Researcher: Which surface of the target, cellular retinoic acid-binding protein 1, does this nanobody cover? Numbering is sequential along each chain, with no antibody scheme.

Target: MVHADDEIRARLKRSVTLAAGRSFLHGGPAFPHAATMAFNGTWKVDRSENYEKFMEKMGVNMVKRKLAAHDNLKITIEQTGDNFQVKEHSNFRNIEIKFTLGVTFDYSLADGTELTGAWTMEGDTLKGDFTRKDNGKQLTTVRTLQGDELTQSYSYEGVEAKRIFKRS

Starting nanobody: EVQLVESGGGLVQPGGSLTLSCAASGFTDTIAIMAWYRQAPGKKRELVAAISYGGGTYYMDSVKGRFTISRDNAKNSVYLQMNSLRAEDTAVYYCARVPEEPSLSTSWGQGTLVTVSS

Structure prediction before any mutation:
């Protein structure tokens, strides 16, 4: 689940799936100016609102919820055009996620929940629209920036939550 | 099969200390959350402390600052150092392993009794 600074074969088998969705055709005009680049950098979780209730609604085990509420999650975002590489470092796992805006891909949450969906950019807002593979229900997430804070909001089955990261 | 064997329970005076140990064996995955629960007579089993593989910890409010959870991943062992023990800490303490896979069930030890009494 979580490891610091080591290679655990079983964890790698389960947690590292870099699934880039495929963009079959780029049929539109040039993407909007992809150099928002404002998301680029390293972000460390600072505080959360309602995150434990969100995890409970998602069906996350209580022990995992308690540990996740105190996690030192850090994400490093590198955007080049419409392509993102996001590295996540936490007490649960270290993973690398690659996706292209508008292109469906698969993603496993830290508790093992499997999602499929895509990120899109709407103005300065990065929106993620995902479906849980186990029950077909929608998880919507949004990343916004204000100054040196990145807010990641979640919406699932009527429960809203957010995590606020600071640039580090 | 996962086997969890607790030890270190016993009778202790208020203000005293005990160290609980739990050795995990079998085909246990090394990537798991380890936890200590307790159950006092007539009470629900409650989460006391937990530790992730990477060393992140959680403590219930009533034990924070008095109890310390730790793990030795090379020995597949988890420990609970209990200091400044109080009568209300009297319970059967259970070691638990919470698997990474969300579909798998928590494994439990048989428990070790801790009695804090004059």
């Amino acid at each position: 689940m979580v490891h610091a600074d080591d290679e655990i074969r079983a964890r790698l088998k389960r947690s590292v799936t870099l699934a880039a969705g495929r963009s079959f055709l780029h049929g539109g005009p040039a993407f909007p100016h992809a150099a928002t680049m404002a998301f680029n950098g390293t972000w460390k979780v600072d505080r959360s609102e309602n995150y434990e209730k969100f995890m409970e609604k998602m069906g996350v085990n209580m022990v995992k919820r308690k540990l996740a509420a105190h996690d030192n999650l850090k994400i490093t975002i590198e955007q080049t055009g419409d392509n993102f590489q996001v590295k996540e470092h936490s007490n649960f796992r270290n993973i690398e996620i690659k996706f292209t805006l508008g292109v469906t891909f698969d993603y496993s949450l830290a508790d093992g929940t499997e999602l499929t969906g895509a990120w899109t950019m709407e103005g300065d807002t990065l929106k993620g629209d995902f479906t849980r593979k186990d029950n077909g229900k929608q998880l919507t997430t949004v990343r916004t920036l204000q100054g040196d804070e990145l807010t990641q909001s979640y919406s699932y089955e009527g429960v809203e939550a957010k995590r606020i990261f600071k640039r580090s | 099969e996962v086997q969890l064997v607790e030890s270190g329970g016993g009778l202790v005076q208020p203000g005293g200390s005990l160290t609980l140990s739990c050795a995990a064996s079998g085909f246990t995955d090394t990537i798991a959350i380890m936890a200590w629960y307790r159950q006092a007579p007539g009470k629900k089993r409650e989460l006391v402390a937990a530790i992730s593989y990477g060393g992140g910890t959680y403590y219930m409010d009533s034990v924070k600052g008095r109890f310390t959870i730790s793990r030795d991943n090379a020995k597949n062992s988890v420990y609970l150092q209990m200091n400044s023990l109080r009568a209300e800490d009297t319970a059967v303490y259970y070691c638990a392993r919470v698997p990474e896979e969300p579909s798998l069930s928590t494994s439990w030890g048989q428990g070790t009794l801790v009695t804090v009494s004059s």

Modeller: It lies across a target helix bearing V63, K64, K66 and L67, and reaches the target's N-terminal stretch and the turn at D111 and G112. All structures and binding outcomes here are computed predictions, not measurements.

Researcher: Taking that design as the baseline, do S52Y and Y58E leave the target bound more firmly?

Modeller: No, far less firmly, by prediction. In the baseline's CDR2, S52 grazes target L67 and N91, while Y58 rests against target K66 and H70. The mutant cannot be placed reliably, so crowding at 52 and loss of the ring at 58 are only possible causes. Neither change is kept.

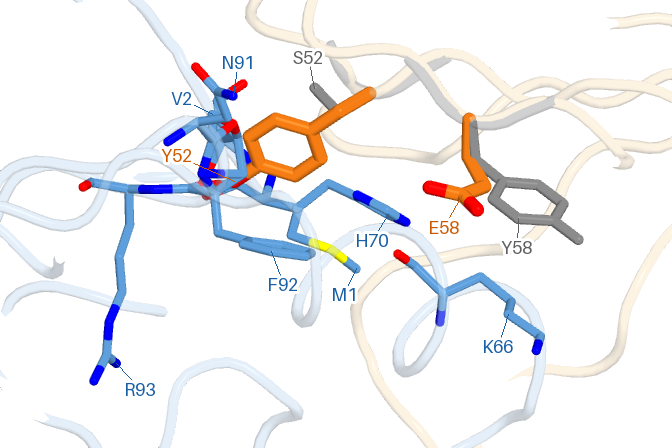
S52Y and Y58E laid onto the earlier pose near target K66, H70, N91 and F92, with old side chains gray, new ones orange and target residues blue. In every panel, a dashed line is a polar contact in that particular model; the text counts only contacts that most of the models share.

Researcher: Is the T30V and I31W mutant expected to keep, gain or lose binding?

Modeller: Likely to keep it, so the baseline stands. In CDR1, position 30 has no lasting contact either way. I31 leans on target I8 and R11, whereas tryptophan finds no steady partner, which suggests that this contact contributes little.

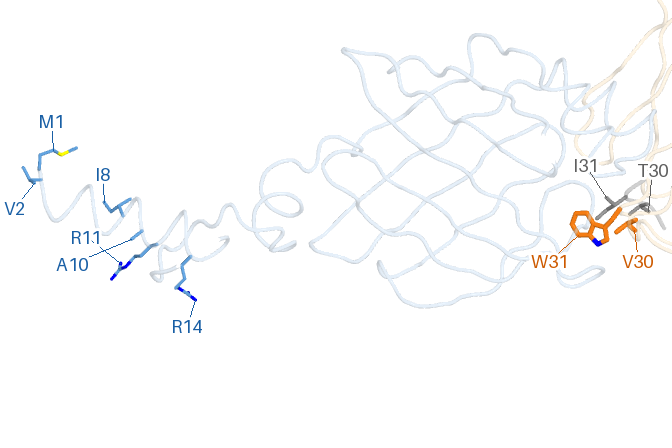
T30V and I31W with target I8, R11 and R14.

Researcher: Do D29E and P102N favour binding or disfavour it?

Modeller: Neither, the prediction suggests, and both are set aside. Binder position 29 stays out of steady contact. In CDR3, P102 sits against target D111 and G112; asparagine hydrogen-bonds to target K64, T113 and the D111 backbone. Such bonds may only repay the cost of displacing water.

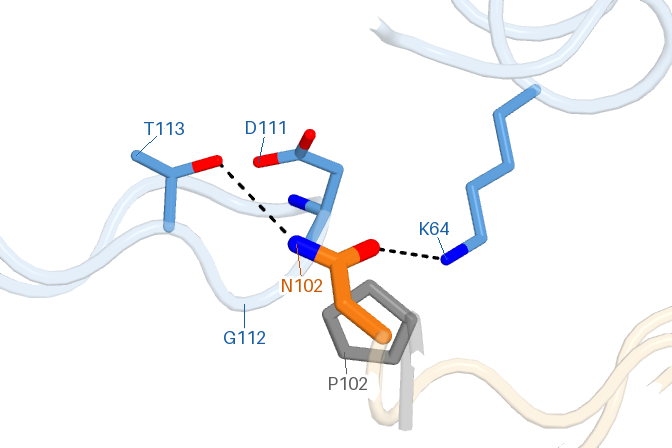
P102N with target K64, D111, G112 and T113.

Researcher: Will the target be bound less tightly after S52A and G54R?

Modeller: No, about equally tightly in the model. Both original residues merely brush target N91. Alanine settles against it, while arginine lies along target N91 to N94, with hydrogen bonds to the S90 and N91 backbones. The contacts don't explain why this brings no gain. The baseline stays.

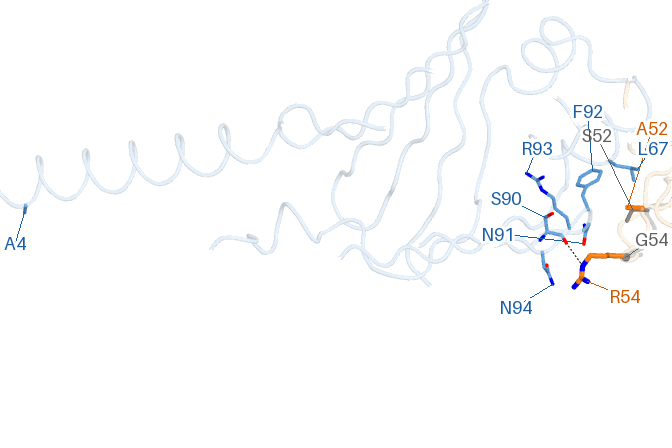
S52A and G54R with target L67 and S90 to N94.

Researcher: What is the expected affinity change for S52W with G56Q?

Modeller: A decrease is predicted, so both are dropped. The small originals skim target L67 and N91. Tryptophan meets target N91 and F92, and glutamine hydrogen-bonds to N91 and the L67 backbone. The nanobody shifts, perhaps to accommodate the added bulk.

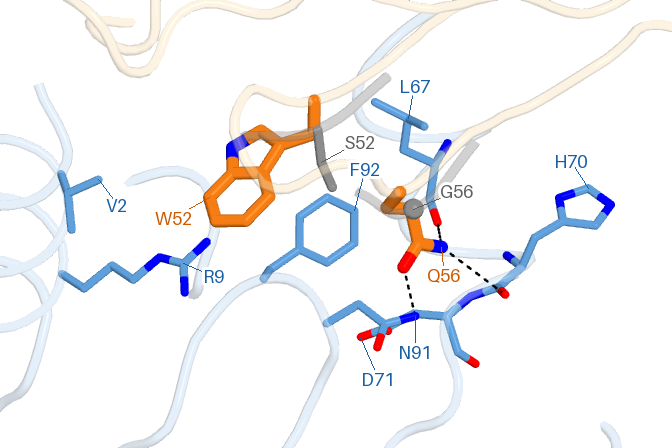
S52W and G56Q with target L67, N91 and F92.

Researcher: Would I31D with P102W hold the target more firmly than the baseline does?

Modeller: No, less firmly, as modelled. Aspartate gives up the contact with target I8 and R11, and tryptophan leaves target D111 and G112, only grazing G59 as the pose moves. Losing the I31 contact is tolerated in the I31W mutant, but the new charge could matter, so the cause stays open. Neither is retained.

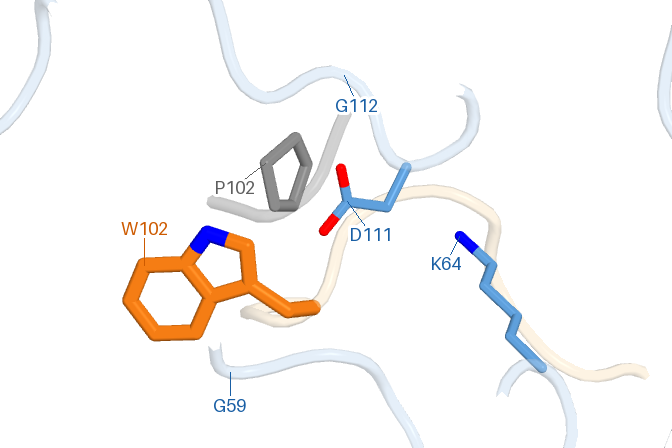
P102W with target G59, K64, D111 and G112.

Researcher: Should S52T with E100Y keep, gain or lose binding?

Modeller: It is predicted to gain, and becomes the baseline. Where serine only grazes, threonine nestles against target L67, N91 and F92 and hydrogen-bonds to the N91 backbone. Binder position 100 keeps its backbone bond to target K64 but trades target R14 for G112. The pose shifts, bringing binder I33 onto target F92 and binder Y58 onto target L67. Threonine's extra methyl may fill a small hydrophobic gap, though either change could drive the gain.

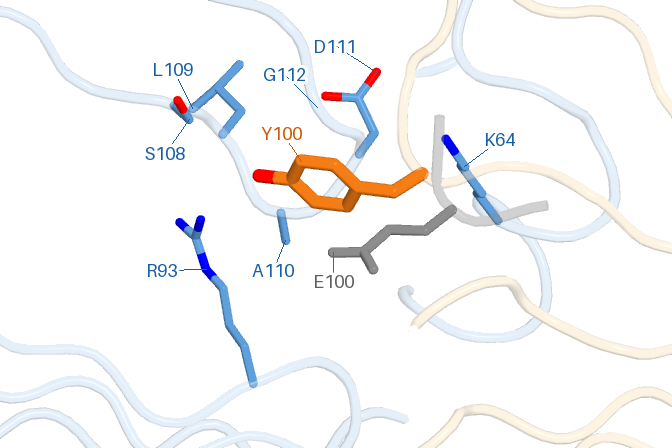
E100Y with target K64, R93 and S108 to G112.

Researcher: Is binding favoured or disfavoured by G56Q with P99G?

Modeller: Strongly disfavoured in the prediction, so neither stays. Glutamine replaces a glancing contact with hydrogen bonds to target N91 and the H70 backbone, and binder position 99 keeps its backbone bond to target K64. The contacts don't account for the loss. Loop shape might, since glycine permits unusual turns and proline restricts motion.

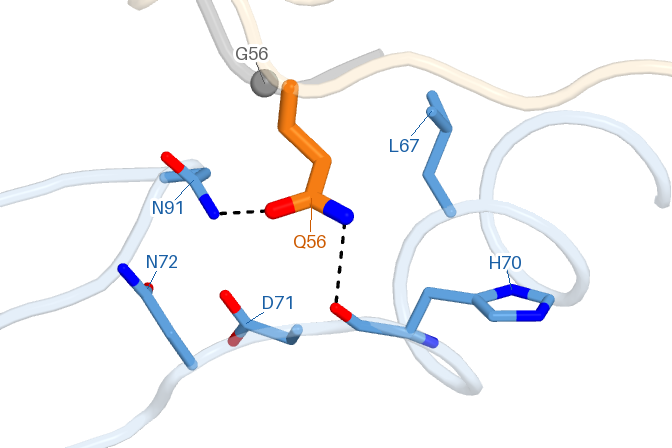
G56Q with target L67, H70 and N91.

Researcher: Do A50V and Y100K loosen the hold on the target?

Modeller: Yes, the predicted hold is much looser, and both are discarded. Valine adds target V63 to alanine's contact with L67, while binder Y58 loses L67. Lysine keeps the backbone bond to target K64 but leaves G112. Valine may crowd the helix, and a positive charge may sit poorly near target K64 and R93.

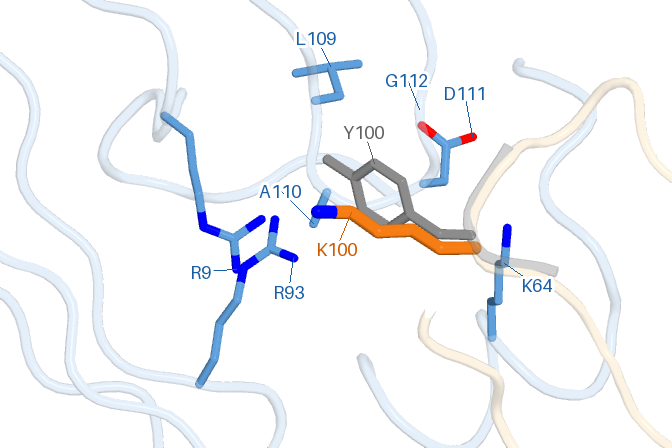
Y100K with target K64, R93 and L109 to G112.

Researcher: How should affinity respond to G54Y with V98I?

Modeller: With a predicted increase, making this the baseline. Unlike glycine, tyrosine spreads over target N91 to N94, and its backbone bonds to that of N91. Isoleucine touches only target V63, where valine also meets N61 and K64. Binder Y100 gains hydrogen bonds to target R93 and the L109 backbone, so some benefit may come indirectly, from a better seated CDR3.

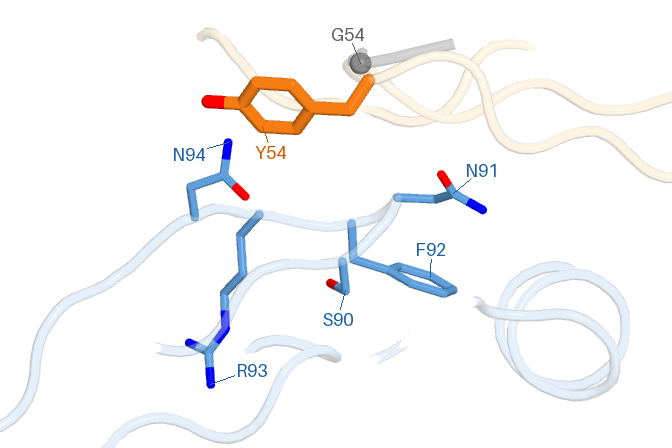
G54Y with target S90 to N94.

Researcher: Is the target held more firmly with Y54K and P99D?

Modeller: No, less firmly, the model indicates, so the baseline holds. Lysine hydrogen-bonds to target N94 and the S90 backbone, but loses tyrosine's F92 contact and backbone pairing with N91. Aspartate preserves the backbone bond to target K64. The lost pairing or the loss of proline's stiffness could be responsible.

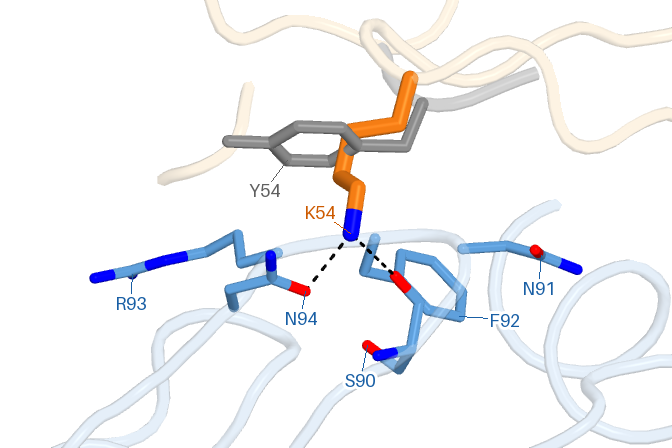
Y54K with target S90 to N94.

Researcher: Would you expect Y54N with Y58W to keep, gain or lose binding?

Modeller: A gain is expected, and both join the baseline. Asparagine gives up the ring's broad contact but keeps the backbone pairing with target N91, adding hydrogen bonds to N94 and the S90 backbone. Tryptophan covers target K66 and L67, as tyrosine does. Plausibly the short amide suits that polar edge and the larger ring covers the helix better, but their shares are unresolved.

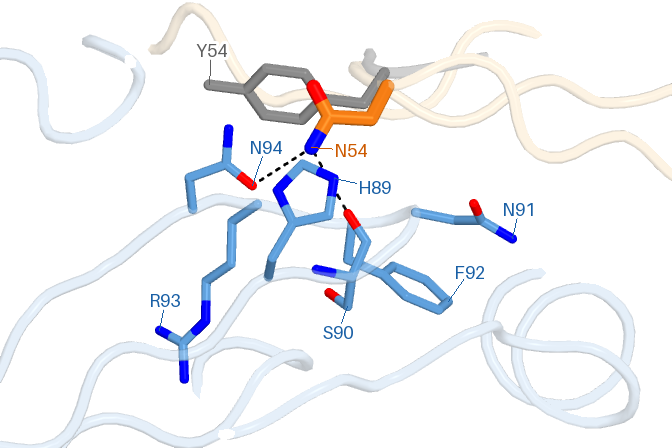
Y54N with target H89 to N94.

Researcher: Do T52S and W58Y work for binding or against it?

Modeller: Against it, by prediction, and neither is adopted. Serine retains the bond to the target N91 backbone and contact with F92, but both changed positions lose target L67. Binder Y100 also loses its bonds to target R93 and L109. Leaving the hydrophobic leucine less covered is a reasonable explanation.

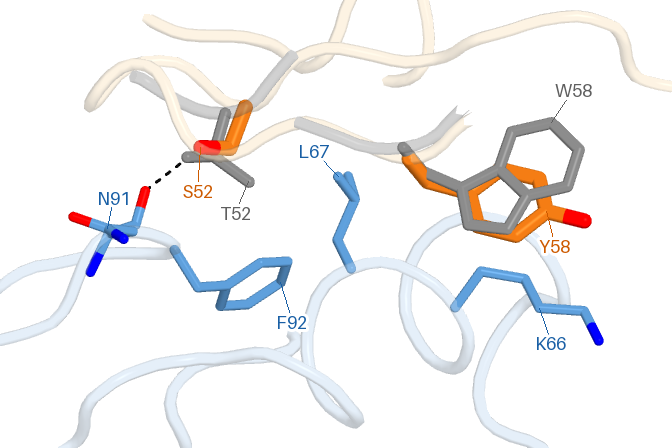
T52S and W58Y with target K66, L67, N91 and F92.

Researcher: Will binding be less tight after Y53D and Y100R?

Modeller: Yes, less tight as computed, leaving the baseline in place. Aspartate loses a light touch on target N91 and F92. Arginine bonds to the target L109 and A110 backbones, but puts a positive charge beside target R93, which tyrosine hydrogen-bonds. Repulsion may contribute, as may binder N54 losing its bond to target N94.

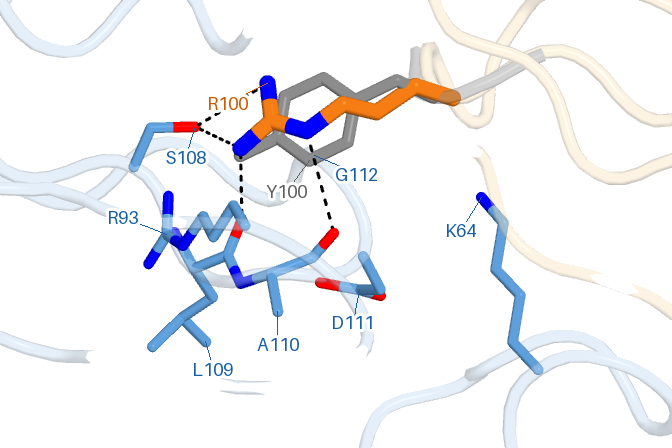
Y100R with target K64, R93 and S108 to G112.

Researcher: What happens to expected affinity with I33T and A50L?

Modeller: A large predicted decrease, so both are rejected. Binder I33 ordinarily contacts target K64, L67 and F92, with binder A50 also against L67. No dependable pose emerges for the mutant. I can only infer that threonine weakens this hydrophobic cluster or leucine overfills it.

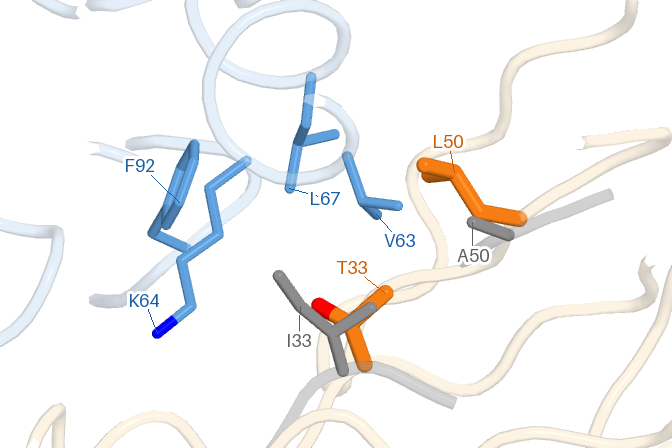
I33T and A50L with target V63, K64, L67 and F92.

Researcher: Do N54R and W58Y give a firmer grip than the baseline?

Modeller: No, the modelled grip is weaker, and neither carries forward. Arginine keeps asparagine's hydrogen-bond partners and adds packing along target F92 to N94. Tyrosine still meets target K66 and L67, though binder L47 loses K66. The contacts explain little, but both mutants that undo Y58W fall back, hinting that the larger ring matters.

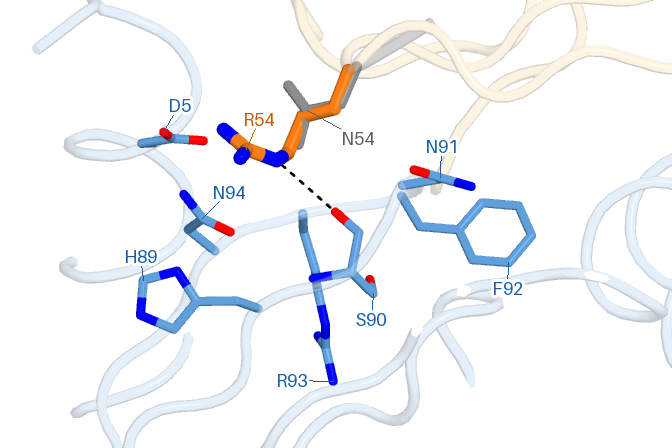
N54R with target H89 to N94.

Researcher: Is T52I with Y53N likely to keep, gain or lose binding?

Modeller: It is predicted to lose a great deal, so the baseline remains. Isoleucine touches target N91 and F92 but lacks threonine's L67 contact and bond to the N91 backbone. Asparagine loses tyrosine's faint contact, and binder I33, N54 and Y100 each lose an interaction. Replacing a hydroxyl with extra hydrocarbon may unsettle the site, though Y53N could contribute.

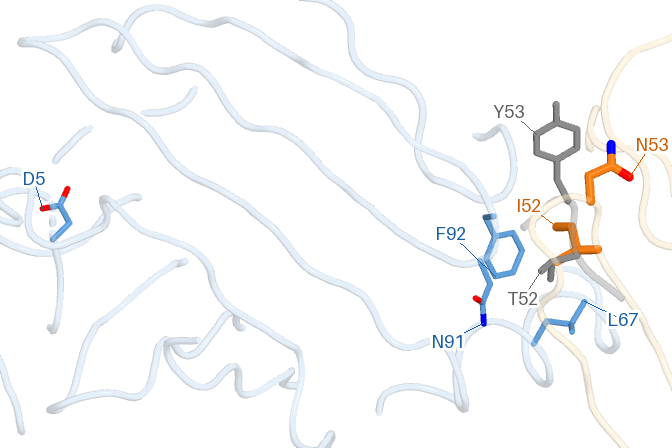
T52I and Y53N with target D5, L67, N91 and F92.

Researcher: Does T52S with I98Q favour or disfavour binding?

Modeller: It heavily disfavours predicted binding and is not kept. Serine retains only the bond to the target N91 backbone. Glutamine exchanges hydrophobic contact with target V63 for a hydrogen bond to N61. Binder I33 loses target F92 and binder W58 loses target L67, so the new bond probably cannot offset the lost packing.

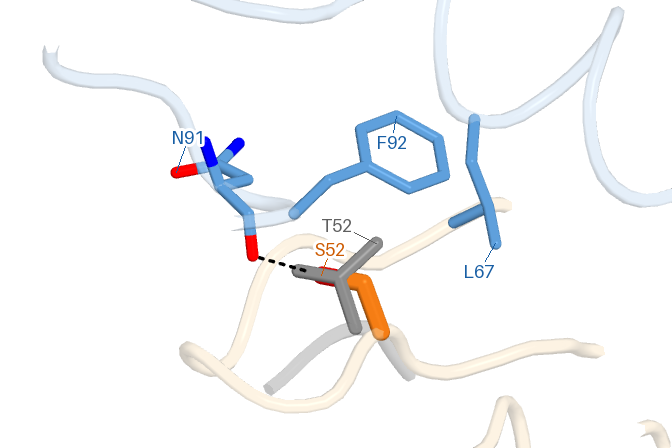
T52S with target L67, N91 and F92.

Researcher: Which design comes out best overall?

Modeller: The one carrying S52T, G54N, Y58W, V98I and E100Y. It is predicted to bind far better than the start, with a confidently modelled interface.

Its sequence: EVQLVESGGGLVQPGGSLTLSCAASGFTDTIAIMAWYRQAPGKKRELVAAITYNGGTWYMDSVKGRFTISRDNAKNSVYLQMNSLRAEDTAVYYCARIPYEPSLSTSWGQGTLVTVSS

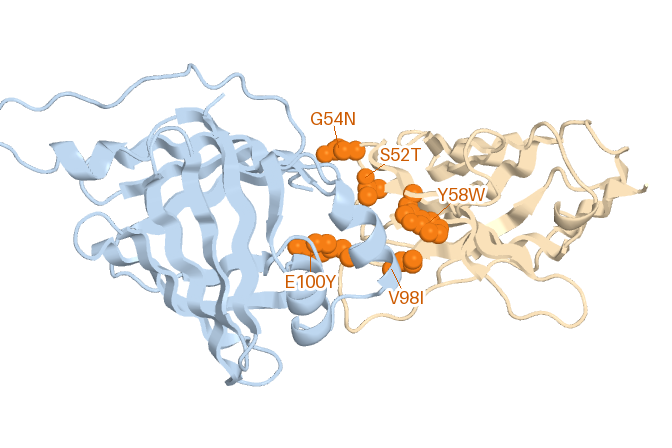
The whole final complex, with the target pale blue, the binder pale orange and side chains that differ from the start as orange spheres.

Researcher: What does this target want from a binder?

Modeller: The predictions favour snug hydrophobic cover over target V63, L67 and F92, bordered by hydrogen bonds. On the binder, that means isoleucine at 33 and 98, leucine at 47, a small alanine at 50 and a broad aromatic ring at 58. Threonine at 52 combines packing with a hydrogen bond, and asparagine at 54 matches target S90, N91 and N94. Binder P99 and Y100 hold target K64 through their backbones, while the tyrosine reaches target R93 and the L109 to G112 stretch.

The predictions discourage bulk at binder positions 50, 52 and 56, polar replacements at 33 and 98, positive charge at 100, and loss of P99. Because the changes come in pairs, these preferences are inferences. Extra hydrogen bonds alone often bring no predicted gain, so the favoured approach is to add them while preserving the packing around target L67.